The target is flagellar biosynthesis protein FlgN from Idiomarina.

Target sequence: MSATATPVPELLQQLADSLDALAVSQQQELQAIVERQHARVAELAEQKAQQLAEVSELDAALREHPESNLLQDDEQLAAQVADIKQQLAAVKHQSAVNERVVQSTLNSIEQLKQTILSSARKDSLTYNAKGKIR

Starting antibody Fv, numbered sequentially along each chain: VH: QVELVQSGAEVKKPGESLKISCKGSGYTFTDYNIGWVRQAPGKGLEWMGIILLSNGNIRYSPSFQGQVTISADKSISTAYLQWSSLKASDTAMYYCARIVYERLSSYFDYWGQGTLVTVSS VL: DIALTQPASVSGSPGQSITISCTGTSSDVLDFDSVSWYQQHPGKAPKLMIYEVSKRPSGVSNRFSGSKSGNTASLTISGLQAEDEADYYCSSDELLIGHIVFGGGTKLTVL

Backbone model:
Amino acid sequence: MSATATPVPELLQQLADSLDALAVSQQQELQAIVERQHARVAELAEQKAQQLAEVSELDAALREHPESNLLQDDEQLAAQVADIKQQLAAVKHQSAVNERVVQSTLNSIEQLKQTILSSARKDSLTYNAKGKIR
Amino acid sequence: QVELVQSGAEVKKPGESLKISCKGSGYTFTDYNIGWVRQAPGKGLEWMGIILLSNGNIRYSPSFQGQVTISADKSISTAYLQWSSLKASDTAMYYCARIVYERLSSYFDYWGQGTLVTVSS
Amino acid sequence: DIALTQPASVSGSPGQSITISCTGTSSDVLDFDSVSWYQQHPGKAPKLMIYEVSKRPSGVSNRFSGSKSGNTASLTISGLQAEDEADYYCSSDELLIGHIVFGGGTKLTVL
Repeated sequence: MSATATPVPELLQQLADSLDALAVSQQQELQAIVERQHARVAELAEQKAQQLAEVSELDAALREHPESNLLQDDEQLAAQVADIKQQLAAVKHQSAVNERVVQSTLNSIEQLKQTILSSARKDSLTYNAKGKIR
Repeated sequence: QVELVQSGAEVKKPGESLKISCKGSGYTFTDYNIGWVRQAPGKGLEWMGIILLSNGNIRYSPSFQGQVTISADKSISTAYLQWSSLKASDTAMYYCARIVYERLSSYFDYWGQGTLVTVSS
Repeated sequence: DIALTQPASVSGSPGQSITISCTGTSSDVLDFDSVSWYQQHPGKAPKLMIYEVSKRPSGVSNRFSGSKSGNTASLTISGLQAEDEADYYCSSDELLIGHIVFGGGTKLTVL
């Protein structure tokens, strides 16, 4: 009896929505870093931590779901899983960009601000301990 | 105090069935998951599948789907790995391990001692 | 499909530090702390050394440390000792599908 279990498609949509919200927070964080709004950066760090916890909880719920086989067996749901993996890759890339910006801000390097403003490409990097959120 | 104790080594012929066991103690068995890992002679570790003891759900690696059966008996804190018809290529060391999942991370925190399965004519 | 690549072997002298790498092979990325490391001595079961990229379980020496940068995780062993000679495996899992993968393993030789 799983009448109280949230359907797999609904959980997938909630996960996609949580990743979208995290991506929005990352864009807001990037702007706050560039504008040197330290309190806002700290606030967004807390918000991102909460959003990541939600992503982790939704992933766990999907793995434990009685119909979790549908994630591989249903063609449409498997395609949604692939799309969500692309969302996660984009979030990871933006995290690396934001970490690079934090590093350059601490080093007071003006040319790195120009790199952010002119860049159309994304690369994967992790935050360091000085401003790291993980 | 956490222990996973596996059944003893097996020598079998191709086509025979086999069921090996992994008994957990020193913790609440149903609070964790159990995974099975294969290691062929001289080779690396291969994840075979996981049983979620809270609800009985089983996930198999694609390489092992349909090749083995994972099960458990919660009343005696024991997980099982079973073949209906062994092949010579099933010769390997088989480990059970307790799996923790947190923050998008799965890891194997305690391992059984291993069960050597030898399949030969 | 996630695949993890490790060097086949590394070596070092007692007292030195060595690092073993673990790299995802595609756009499926080691992100958000999905990496764990295992030590296996010959004839023995694997033992968890590092989980969630950098955390050590109780009883594991602080000579073992983990880190991650981009799509590559690293296990670093400082103050290398003879008993560190073993095979080392990294592991991660695939989001949503829950498939777990191990790297191919790295043999550490202490000279």

All structures and outcomes here are computed predictions, and none has been tested by experiment.

## Candidate 1

What does heavy-chain Arg103Tyr, in CDR-H3, do to the starting design, our first template?

Prediction: The candidate is expected to bind about as well as the template. Arg103 hydrogen-bonds to target Ser56 through its backbone, while tyrosine only grazes that residue. This suggests that the arginine side chain contributes little. The template stays as it is.

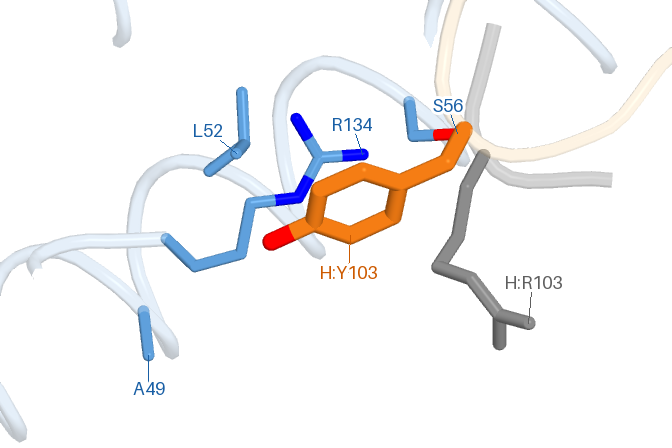
Heavy-chain Arg103Tyr, with the old side chain in gray, the new one in orange, and target Ala49, Leu52, Ser56 and Arg134 in blue. Each close-up shows one of several predicted models, with close polar atoms joined by dashes; the text follows the consensus of the predictions, so the two can differ.

## Candidate 2

How does a polar side chain fare in CDR-L3, with light-chain Leu95Gln?

Prediction: Expected binding is essentially unchanged. Leucine rests against target Asp59 and Leu88, and glutamine keeps only Leu88. Contacts elsewhere with target Leu62, Arg63 and Lys92 also lapse, so the contacts do not explain the even result. Leucine stays.

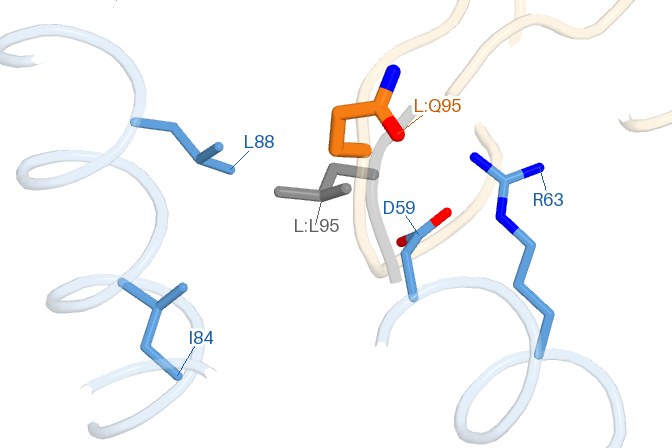
Light-chain Leu95Gln with target Asp59, Arg63, Ile84 and Leu88.

## Candidate 3

What if the same position takes an aromatic ring, with light-chain Leu95Phe?

Prediction: This is expected to be a stronger binder. Phenylalanine keeps the contacts with target Asp59 and Leu88 and also reaches Leu15 and Val55. The larger ring probably fills this mostly nonpolar surface between helices better, although light-chain Asp31 loses touch with target Lys92. The candidate becomes the template.

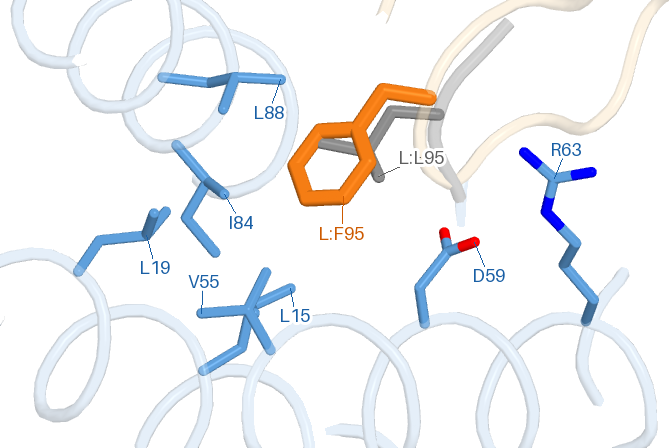
Light-chain Leu95Phe among target residues including Leu15, Val55, Asp59 and Leu88.

## Candidate 4

How does a negative charge compare with that ring, in light-chain Phe95Glu?

Prediction: A weaker binder is expected. The ring's contacts with target Leu15, Val55, Asp59 and Leu88 disappear, glutamate merely brushes target Arg63 and Lys85, and the antibody shifts. A carboxylate is probably costly to bury among nonpolar side chains and beside an aspartate. The template keeps Phe95.

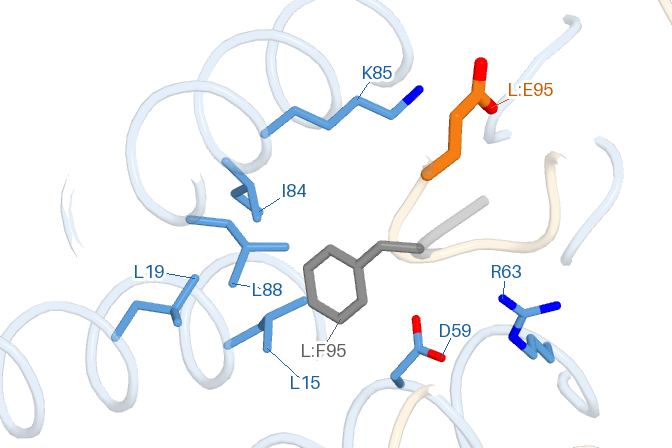
Light-chain Phe95Glu with target residues including Leu15, Asp59, Arg63, Lys85 and Leu88.

## Candidate 5

What does a ring do farther along CDR-L3, with light-chain Ile97Phe?

Prediction: The change is expected to give a weaker binder. Isoleucine lies against target Leu71 and Gln72, and phenylalanine keeps both while adding Val81 and Lys85. The contacts alone do not explain the decline, though a broad, flat ring may fit less comfortably than a compact branched side chain. Ile97 is retained.

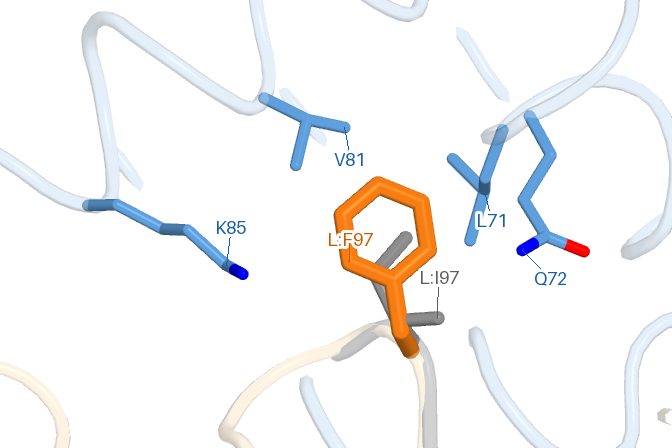
Light-chain Ile97Phe beside target Leu71, Gln72, Val81 and Lys85.

## Candidate 6

What happens when a small CDR-H3 residue grows, with heavy-chain Ser106Tyr?

Prediction: The candidate is expected to be a stronger binder. In the template, serine hardly reaches target Arg63, whereas tyrosine settles against it, and aromatic rings generally pair well with arginine's flat, charged end. Hydrogen bonds also form from heavy-chain Arg59 to target Ser68 and from heavy-chain Tyr101 to the backbone of target Ser56, suggesting a better-seated heavy chain. Tyr106 joins the template.

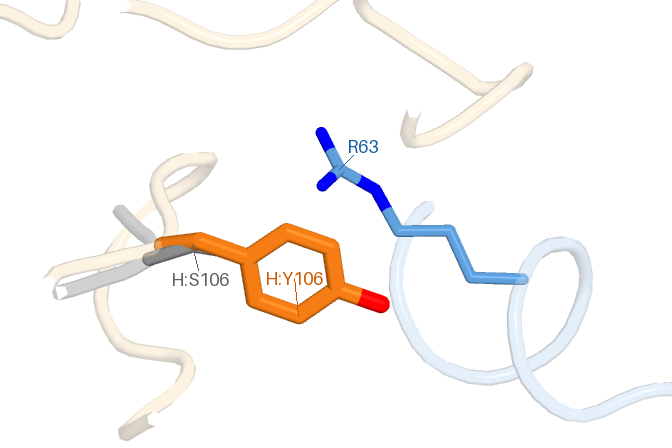
Heavy-chain Ser106Tyr next to target Arg63.

## Candidate 7

How does tyrosine fare in CDR-H2, with heavy-chain Arg59Tyr?

Prediction: A much weaker binder is expected. Arginine hydrogen-bonds to target Ser68, while tyrosine leans on target Gln72 instead. Heavy-chain Tyr101 also loses its bond to the target Ser56 backbone. A rigid ring probably cannot reproduce the reach and hydrogen bonding of arginine, which stays in the template.

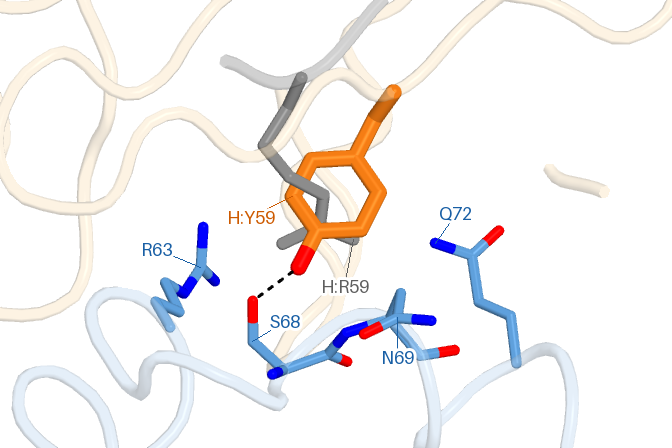
Heavy-chain Arg59Tyr with target Arg63, Ser68, Asn69 and Gln72.

## Candidate 8

Does moving a side chain's branch point matter, as in light-chain Leu96Ile in CDR-L3?

Prediction: The isoleucine version is expected to be a stronger binder. Both residues touch target Leu15, Leu62 and Val81 and hydrogen-bond through their backbone to target Asp59. Isoleucine trades packing against Asp59 for target Leu71 and Ile84, so its shape appears to suit this hydrophobic pocket better. Heavy-chain Arg59 also gains packing against target Ser68, as does light-chain Phe95 against target Lys85. This is the new template.

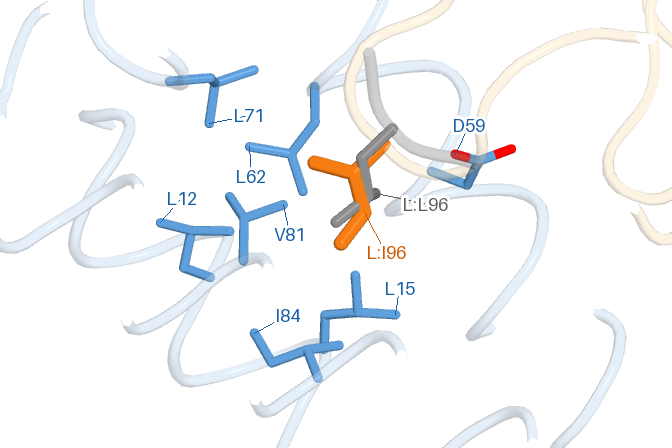
Light-chain Leu96Ile among target residues including Leu15, Leu62, Leu71, Val81 and Ile84.

## Candidate 9

What if an acid faces target Arg63, through heavy-chain Tyr106Asp?

Prediction: This candidate is expected to be a weaker binder. Aspartate replaces the ring's contact with a salt bridge to target Arg63, and light-chain Asp28 gains one with target Lys85. However, heavy-chain Arg59 lets go of target Ser68, and heavy-chain Tyr101 of the target Ser56 backbone. The new charge pairs apparently do not repay these losses, and Tyr106 remains.

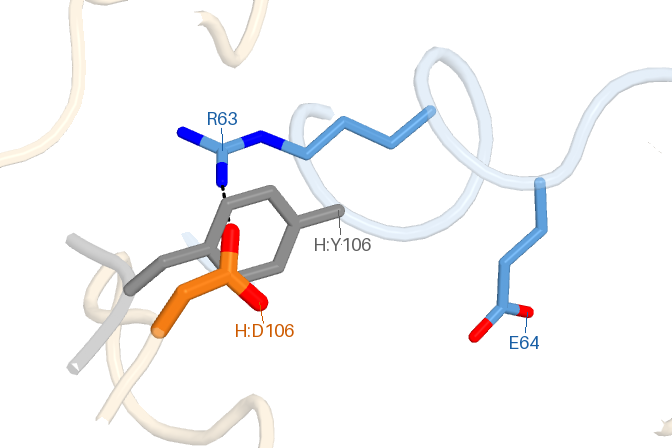
Heavy-chain Tyr106Asp near target Arg63 and Glu64.

## Candidate 10

What about approaching that arginine from CDR-L3, with light-chain Gly98Asp?

Prediction: The result is expected to be a far weaker binder. Glycine has only glancing contact with target Arg63, while aspartate presses against it and forms a salt bridge. Meanwhile, heavy-chain Tyr101 loses contacts with target Ser56 and Asp59, and heavy-chain Arg59 no longer nestles against target Ser68. The added side chain may crowd an arginine already paired with light-chain Asp93, or distort a loop that needs glycine. The change is dropped.

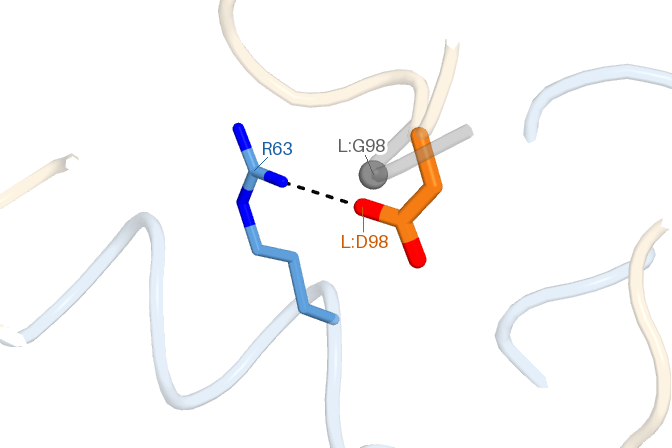
Light-chain Gly98Asp beside target Arg63.

## Candidate 11

What difference does an added hydroxyl make, in light-chain Phe95Tyr?

Prediction: It is expected to make a much weaker binder. Phenylalanine in this template contacts target Leu15, Asp59, Ile84, Lys85 and Leu88. Tyrosine holds only Leu88, and the antibody moves on the target. The site likely lacks the room or the polar partner for a hydroxyl at the ring's tip. Phe95 is kept.

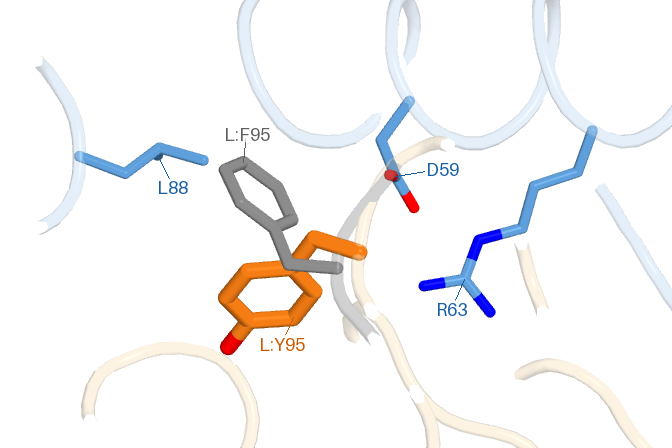
Light-chain Phe95Tyr with target Asp59, Arg63 and Leu88, the old binder overlaid on the new pose.

## Candidate 12

How does a flexible, unbranched side chain behave, with light-chain Ile97Met?

Prediction: A far weaker binder is expected. Methionine meets target Leu71, Gln72 and Val81 just as isoleucine does, so the local contacts offer no explanation. The antibody shifts, however, and heavy-chain Arg59 and Tyr101 lose hydrogen bonds to the target backbone. Together with the phenylalanine result, this suggests that isoleucine's compact shape helps position the loop. The template is unchanged.

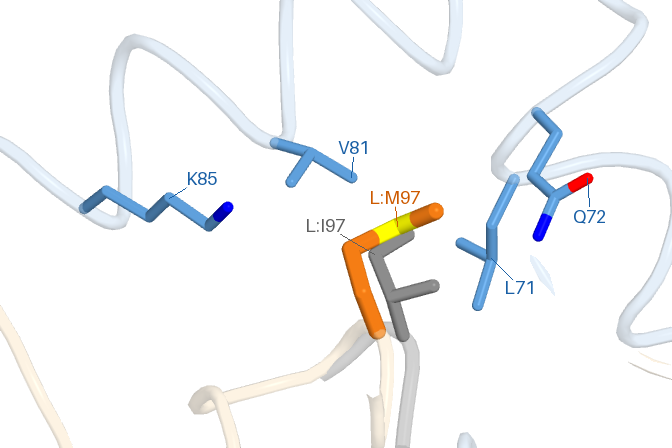
Light-chain Ile97Met with target Leu71, Gln72, Val81 and Lys85.

## Candidate 13

What follows from exchanging charge for bulk in CDR-L3, with light-chain Glu94Trp?

Prediction: The candidate is expected to be a much weaker binder. Glutamate lies along target Lys85 and forms a salt bridge with it. With tryptophan, the antibody cannot be placed reliably, so its new contacts are unknown. Losing the charge pair and adding a large ring are both plausible causes. Glu94 stays.

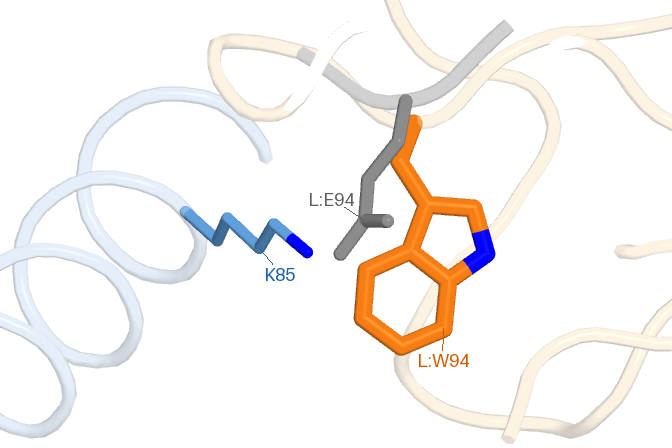
Light-chain Glu94Trp with target Lys85.

## Candidate 14

What is the effect of trimming a CDR-L1 residue, with light-chain Val29Ala?

Prediction: The trimmed version is expected to be a weaker binder. Neither residue touches the target consistently, so direct contacts cannot account for this. A backbone hydrogen bond to target Arg63 is lost from heavy-chain Leu104 and gained by light-chain Glu94. Valine may support the loops from within the antibody, and it remains in the template.

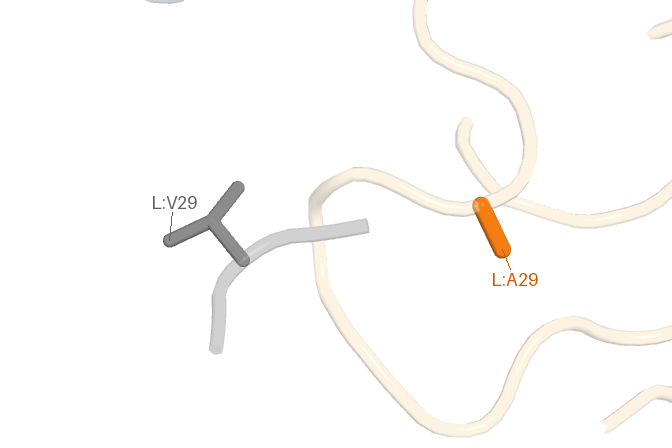
Light-chain Val29Ala, with the old binder overlaid on the new pose and no target residue close enough to draw.

## Candidate 15

What difference does removing a hydroxyl make, in heavy-chain Tyr106Phe?

Prediction: Without it, the antibody is expected to be a much weaker binder. Tyrosine rests against target Arg63, but phenylalanine only skims it. As with aspartate here, heavy-chain Arg59 and Tyr101 lose their hydrogen bonds to target Ser68 and Ser56, respectively. The hydroxyl may help orient the ring, although it shows no hydrogen bond to the target. Tyr106 is retained.

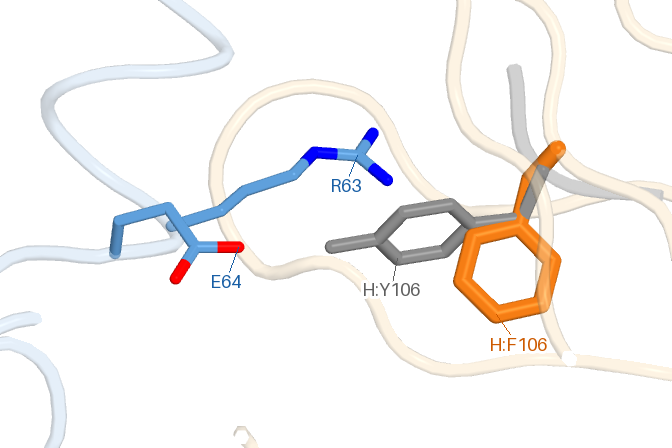
Heavy-chain Tyr106Phe near target Arg63 and Glu64.

## What the predictions favor

The best design overall is candidate 8, which carries light-chain Leu95Phe and Leu96Ile with heavy-chain Ser106Tyr. It is expected to be a much stronger binder than the starting design.

Its sequence: VH: QVELVQSGAEVKKPGESLKISCKGSGYTFTDYNIGWVRQAPGKGLEWMGIILLSNGNIRYSPSFQGQVTISADKSISTAYLQWSSLKASDTAMYYCARIVYERLSYYFDYWGQGTLVTVSS VL: DIALTQPASVSGSPGQSITISCTGTSSDVLDFDSVSWYQQHPGKAPKLMIYEVSKRPSGVSNRFSGSKSGNTASLTISGLQAEDEADYYCSSDEFIIGHIVFGGGTKLTVL

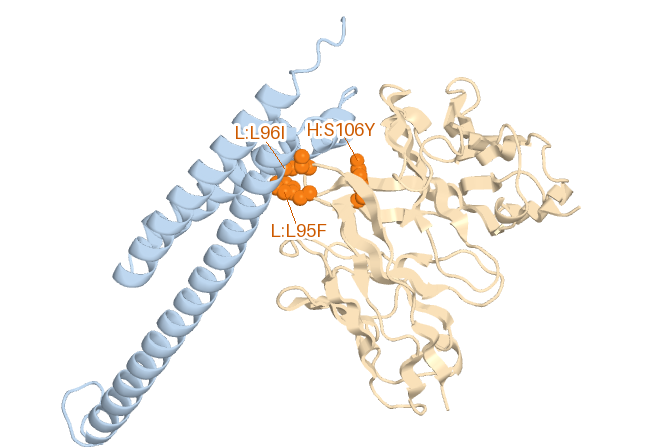
The whole final complex, with the target in pale blue, the binder in pale orange and the side chains that differ from the start as orange spheres.

The predictions favor a closely fitted hydrophobic CDR-L3 against the target's helices. Light-chain Phe95, Ile96 and Ile97 together cover target Leu15, Leu62, Leu71, Val81, Ile84 and Leu88. Position 95 does best with a plain aromatic ring, and positions 96 and 97 with compact side chains branched near the backbone.

Around this core, they favor light-chain Glu94 paired with target Lys85, heavy-chain Arg59 hydrogen-bonded to target Ser68, and heavy-chain Tyr106 against target Arg63. Light-chain Asp93 also pairs with that arginine, and heavy-chain Tyr101 and Leu104 contact target Ser56 and Asp59, though these antibody positions are not varied here. Heavy-chain position 103 accepts either arginine or tyrosine.

In the light chain, the predictions argue against tryptophan at 94, glutamate or tyrosine at 95, phenylalanine or methionine at 97, aspartate in place of Gly98, and shortening Val29. In the heavy chain, they argue against tyrosine at 59 and aspartate or phenylalanine at 106. Extra salt bridges to target Arg63 come with weaker predicted binding at both positions tried, so fit appears to matter more here than added charge.